The binder covers a patch of dihydrofolate reductase where a long loop runs into a helix, with greasy side chains at the centre and charged ones around the rim. Nothing here is measured in a lab: every structure and outcome is computed.

Target sequence: MLIYIWAQDERGLVGKDGTLPWRLPNDLKFFKEVTMGQTILMGRKTFEGMGSRLLPGRQTIILTTSSDYIVPGAEVVTNIEEIVEDSRHEDIYVCGGAQVYNLLKNHVELLYCTRIHASFEGDSYFPTEFPWHDFIKVKSLEGEIDEKNLYPHTFEIYERKEGSYDHLA

Starting binder, a three-helix minibinder of 68 residues: YRELIADLRRAIRNAKDPQERENVQGMLDSLLEIIRDFRENGSSLEDEEQFVEDVDNIRAELLYYFMH

Computed backbone of the complex, before any changes:
């Protein structure tokens, strides 16, 4: 199954100049809890922005158009058809960037969205043409605000509507 | 944890704006608090394992912060 996980502000902002606009340790904790031991997917640009370092405890897939790109300890794929096919046999958590979310928007079945109830400045947004009308919110959990987690935030889970695109047996 | 302190200090120096600097400074402050708390209160094998995990979580946060 293809799964999205991301955090955004009130306007869909996901990044600023290759970084997060906010610091919210509870979001990292949630990301770790959901993705630990799982297969994750990111674009080459996102991976290189992290200094080409792998997150421990995950199986990493990197999406790039470069057929010669090699990352020890990760799988490199050159087209989304491979991702969609692989997702029929295992859960793949898409972790960005914005272009990868846009490429797979018609294939994703499950969304883990952290909504940060504040506005920030930035330059990278979750795709505005994402088909939200095909999804229904199935779970909502308020995040705890404390001295290290300064912004109101909600962890939401969405499923693609039954009968629209996914009538799996 | 010495390499992680150095990485965080470098990220603070290279921060592109005040918000980025403040965010990375927060990660460094949290790491220093974790180290101080362990030095003052850590005694058991469980405390050592928790300390390693807490440091690894800061390292993961730094990577996650640049994932965007």
């Amino acid at each position: 199954m293809l799964i999205y996980i991301w955090a955004q502000d009130e306007r869909g902002l996901v990044g600023k100049d290759g970084t997060l606009p906010w610091r919210l340790p509870n979001d990292l904790k949630f990301f770790k809890e959901v993705t630990m031991g799982q297969t994750i997917l990111m674009g080459r640009k996102t991976f290189e922005g992290m200094g080409s370092r792998l997150l421990p405890g995950r199986q990493t897939i990197i999406l790039t158009t470069s057929s010669d790109y090699i990352v020890p300890g990760a799988e490199v794929v050159t087209n989304i058809e491979e991702i969609v096919e692989d997702s029929r046999h295992e859960d793949i958590y898409v972790c960005g960037g914005a272009q990868v979310y846009n490429l797979l928007k018609n294939h994703v079945e499950l969304l883990y969205c952290t909504r940060i109830h504040a506005s920030f400045e930035g330059d990278s947004y979750f795709p505005t043409e994402f088909p939200w009308h095909d999804f229904i919110k199935v779970k909502s959990l308020e995040g705890e605000i404390d001295e290290k987690n300064l912004y109101p935030h909600t962890f939401e889970i969405y499923e693609r509507k039954e009968g629209s695109y996914d009538h799996l047996a | 944890y010495r390499e992680l302190i150095a990485d965080l200090r470098r990220a603070i120096r290279n921060a592109k704006d005040p918000q980025e600097r403040e965010n990375v400074q927060g990660m460094l402050d949290s790491l220093l608090e974790i180290i101080r708390d362990f030095r003052e209160n850590g005694s058991s094998l469980e405390d050592e394992e928790q300390f390693v995990e807490d440091v690894d979580n800061i390292r993961a946060e730094l990577l996650y912060y640049f994932m965007h």

Each design makes one mutation in the binder and is compared with the reference, the best design so far.

## Position 20

If Glu20Leu were adopted, would it be worth keeping? No, predicted binding declines. Glu20, in the binder's second helix, only grazes the target's Thr19, and with leucine the complex cannot be modelled reliably. So faint a contact does not explain the loss.

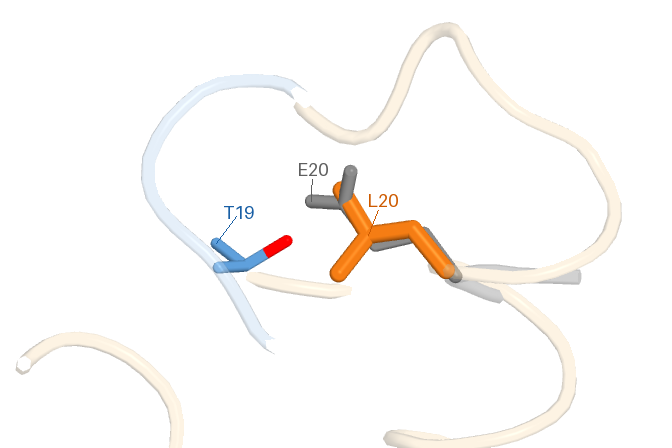
Glu20Leu beside the target's Thr19, with the old side chain gray, the new one orange and target residues blue. The close-ups each come from a single predicted structure, whose polar contacts are dashed; the description keeps to bonds found in a majority of the models.

## Position 23

Assume Asn23Trp is introduced. Is binding predicted to drop? Yes, sharply. Asn23, in the second helix, hydrogen-bonds to the backbone of the target's Pro21 and rests against its Trp22 and Arg23. Tryptophan leaves the binder's placement uncertain, perhaps because it is too bulky to reproduce that close polar fit.

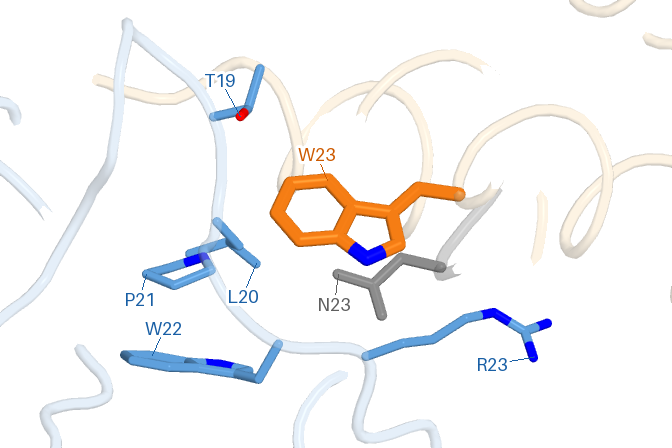
Asn23Trp with the target's Pro21, Trp22 and Arg23.

## Position 66

Should Phe66Ile be considered a downgrade from the reference? Yes, a large one in the prediction. Phe66, near the end of the third helix, lies against the target's Thr19. Isoleucine gives no dependable docking arrangement; its shorter, branched side chain may be a poor substitute for a flat ring.

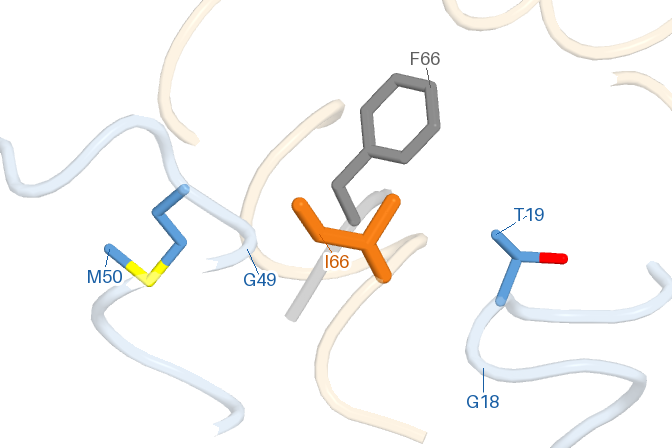
Phe66Ile with the target's Thr19 and Met50.

## Position 23

Would Asn23Met be worth keeping? No, computed binding weakens, though less than with tryptophan. The model is unsure where this binder sits. Methionine is flexible but lacks asparagine's amide, so both results suggest that the hydrogen bond to the target's Pro21 matters.

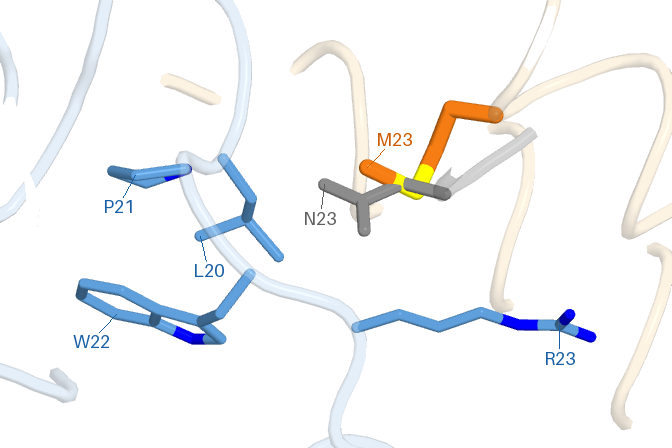
Asn23Met with the target's Pro21, Trp22 and Arg23.

## Position 19

Suppose Gln19Trp is made. Is binding expected to fall? Yes, it is. Gln19, in the second helix, just brushes the target's Pro21. Aromatic rings often stack well on proline, but here no convincing complex emerges, possibly for lack of room.

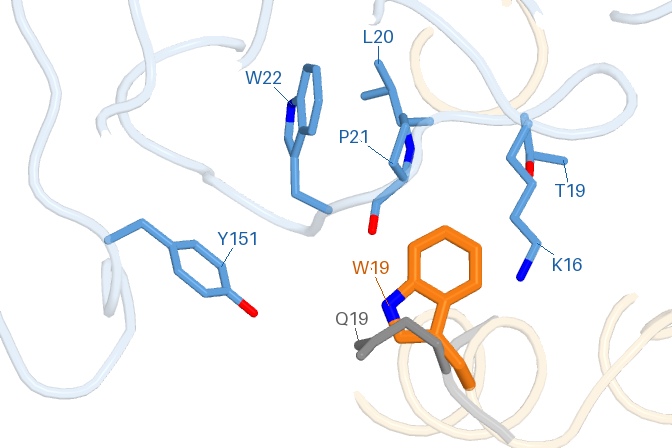
Gln19Trp with the target's Thr19, Leu20 and Pro21.

## Position 58

Is Ile58Val a step down from the reference? No, it is predicted to be a lateral move. Neither side chain, in the third helix, keeps steady contact with the target. Valine is one carbon smaller and still hydrophobic, which seems to be enough.

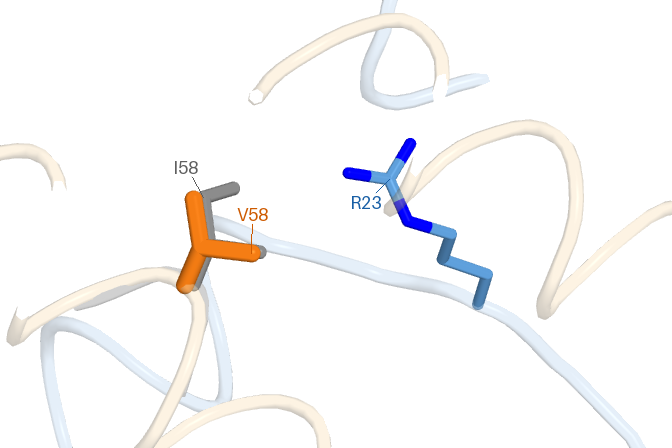
Ile58Val near the target's Arg23.

## Position 61

If Glu61Met were adopted, would it help? No, predicted binding declines steeply. Glu61, in the third helix, forms a salt bridge with the target's Arg23 and leans on its Leu28. Methionine could supply packing but no charge, and the docking becomes uncertain, which points to the salt bridge as important.

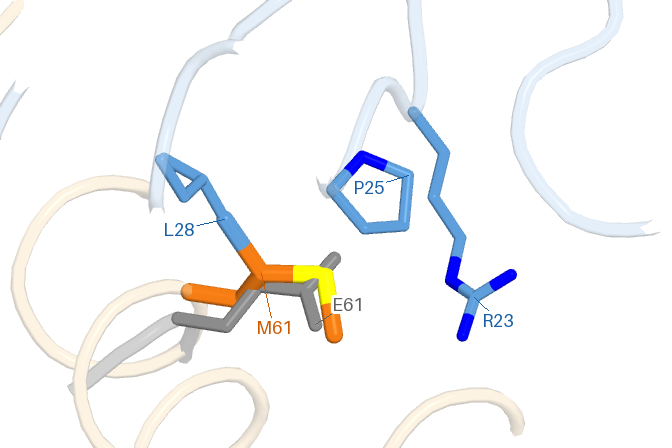
Glu61Met with the target's Arg23, Pro25 and Leu28.

## Position 61

Assume Glu61Asp is introduced. Is binding predicted to drop? Yes, though less than with methionine. Aspartate keeps the charge, yet yields no trustworthy complex. Being one carbon shorter, it may struggle to reach the target's Arg23 while also touching its Leu28.

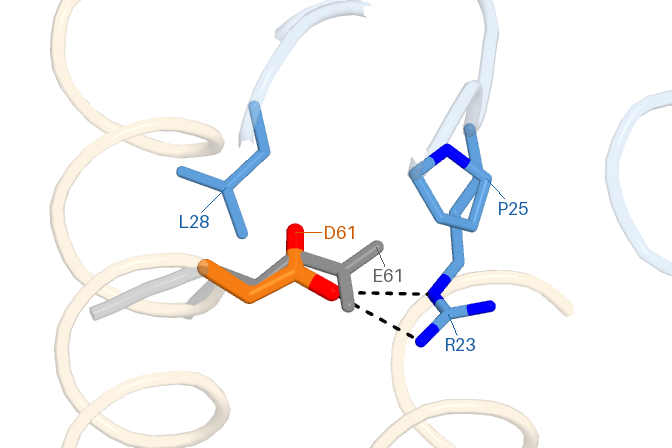
Glu61Asp with the target's Arg23, Pro25 and Leu28.

## Position 58

Does Ile58Asp count as a downgrade? Yes, a severe one by computation, with no reliable placement of the binder. Isoleucine has no lasting target contact to lose. Since valine is tolerated, a plausible explanation is that a charge here disturbs the hydrophobic packing of the binder's own helices.

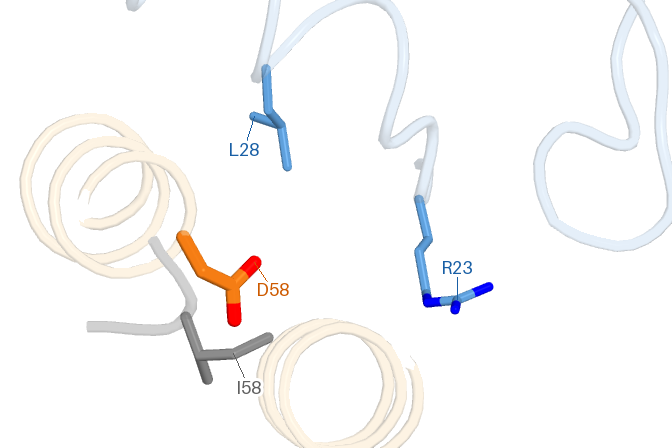
Ile58Asp near the target's Arg23 and Leu28.

## Position 61

Would Glu61Tyr be worth adopting? No, modelled binding falls a long way, and the arrangement of the complex is in doubt. Tyrosine can hydrogen-bond but cannot replace the salt bridge to the target's Arg23. Both neutral replacements fare worse than aspartate, suggesting that charge matters most and length matters too.

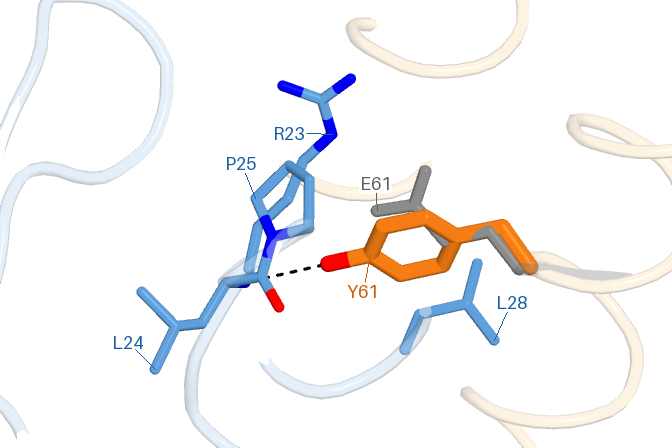
Glu61Tyr with the target's Arg23, Pro25 and Leu28.

## Position 60

Suppose Ala60Gly is introduced. Is binding predicted to drop? No, it stays about level. Both residues, in the third helix, scarcely reach the target's Leu28, so the methyl group appears to add little. Elsewhere, the target's Asp17 loses its salt bridge with the binder's Lys16 and ends up near the binder's like-charged Asp17.

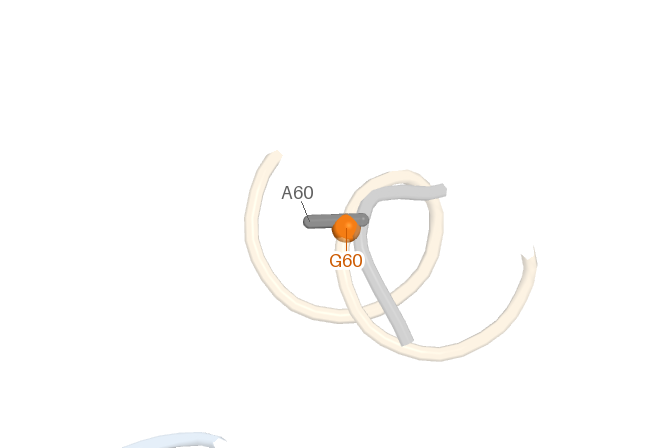
Ala60Gly, with no target residue close enough to be drawn.

## Position 65

Should Tyr65Phe be considered a downgrade? No, it is a predicted upgrade and becomes the reference. In the third helix, both rings pack against the target's Thr19 and Leu20, and both residues make a backbone-to-backbone hydrogen bond with that leucine. Tyrosine's additional bond to the Leu20 backbone disappears. Its hydroxyl may cost more to strip of water than that bond repays.

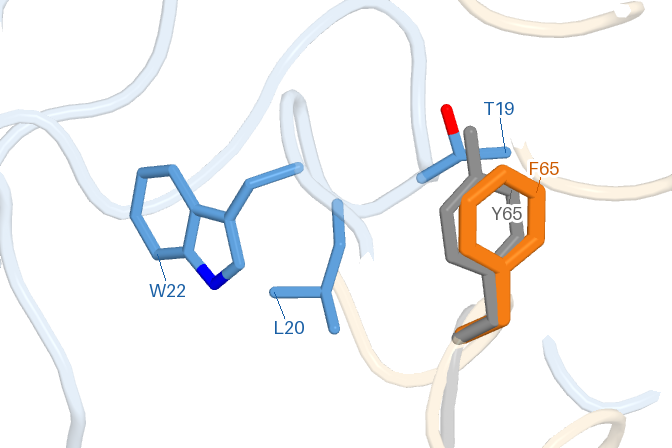
Tyr65Phe with the target's Thr19, Leu20 and Trp22.

## Position 27

If Met27Ile were adopted, would it be worth keeping? Not especially; predicted binding barely changes, and methionine stays. Either side chain, in the second helix, lies against the target's Arg23. The arginine's hydrocarbon stem seems to accept either hydrophobic shape.

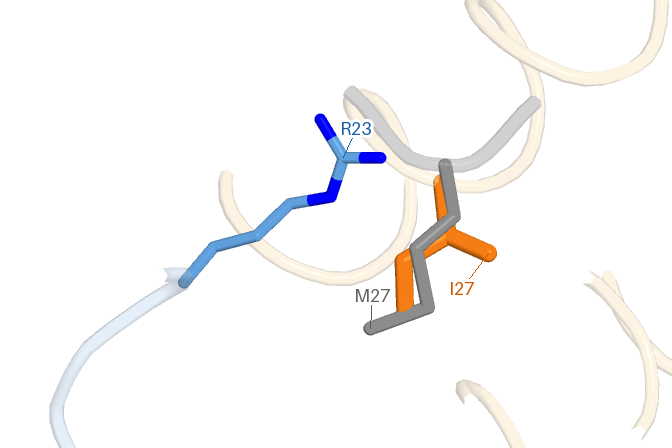
Met27Ile beside the target's Arg23.

## Position 60

Assume Ala60Leu is introduced. Is binding expected to drop? No, it is predicted to rise substantially, and this design becomes the reference, keeping Phe65. Where alanine hardly meets the target's Leu28, leucine packs against both Leu28 and Lys32. It probably fills a gap that alanine and glycine leave open, burying greasy surface on the target's helix.

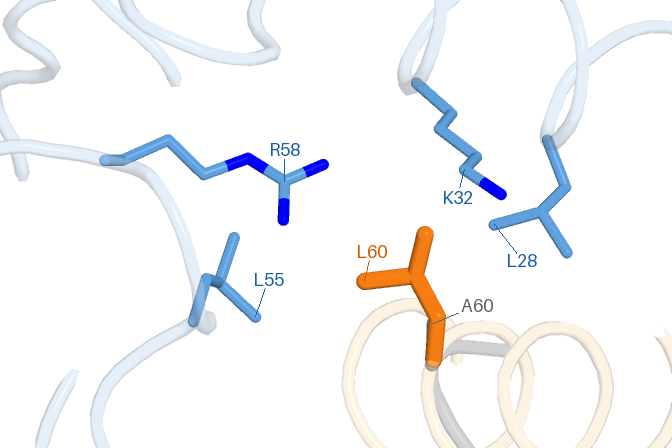
Ala60Leu with the target's Leu28, Lys32, Leu55 and Arg58.

## Position 1

Is Tyr1Pro a step down from the reference? No, it is a computed step up, and Pro1 is carried forward with Phe65 and Leu60. Neither residue at the binder's first position holds any steady contact with the target, so the contacts do not account for the gain.

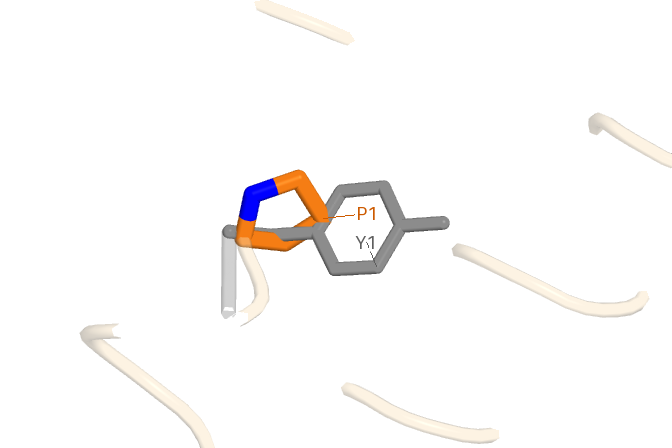
Tyr1Pro, with no target residue close enough to be drawn.

## Position 16

Would Lys16Arg be worth keeping? Not particularly; modelled binding is about the same, and lysine remains. In the loop after the binder's first helix, either residue packs against the target's Asp17 and hydrogen-bonds to its backbone. These two long, positive side chains appear interchangeable here.

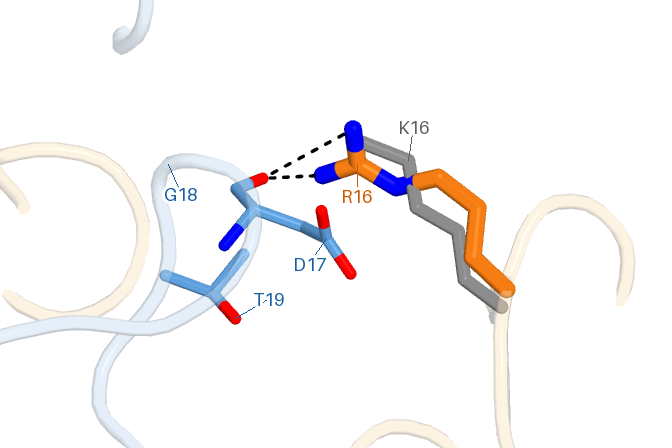
Lys16Arg with the target's Asp17, Gly18 and Thr19.

## Position 66

Suppose Phe66Val is made. Is binding predicted to fall? Yes, so phenylalanine stays. In this reference, Phe66 touches the target's Thr19 and Met50, whereas valine keeps only Met50. The binder's Met67 also loses the target's Leu55, while its Glu61 gains packing against the target's Arg23. As with isoleucine, a smaller branched side chain seems unable to cover what the ring does.

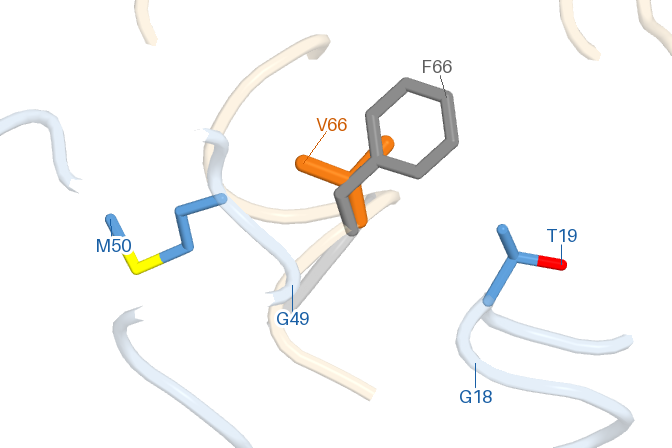
Phe66Val with the target's Thr19 and Met50.

## What the target wants

The best design combines Tyr65Phe, Ala60Leu and Tyr1Pro. It is predicted to bind far better than the starting binder, with a confidently modelled interface.

Its sequence: PRELIADLRRAIRNAKDPQERENVQGMLDSLLEIIRDFRENGSSLEDEEQFVEDVDNIRLELLYFFMH

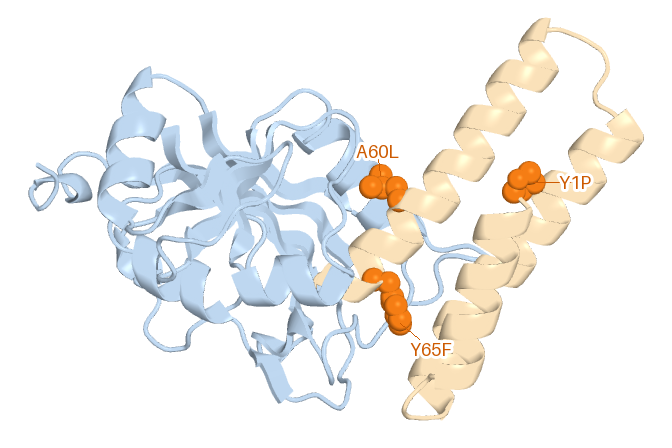
The whole final complex, with the target pale blue, the binder pale orange and the side chains that differ from the start as orange spheres.

The predictions favor a hydrophobic face on the binder's third helix: leucine at 60 against the target's Leu28 and Lys32, phenylalanine at 65 against its Thr19 and Leu20, and an aromatic ring at 66 spanning its Thr19 and Met50. The binder's Leu63, Tyr64, Met67 and His68 extend this packing, with Tyr64 also hydrogen-bonding to the target's Asp27, though none of them is tested by mutation.

Around that face, the predictions favor precise polar partners: glutamate at binder position 61 for the target's Arg23, and asparagine at 23 for the backbone of its Pro21. Conservative swaps are tolerated at binder positions 16, 27 and 58, and proline is preferred to tyrosine at 1 for unclear reasons.

They weigh against shortening or neutralizing the binder's Glu61, replacing its Asn23 or Gln19 with a large hydrophobic residue, putting leucine at 20 or aspartate at 58, and trading the ring at 66 for a branched side chain.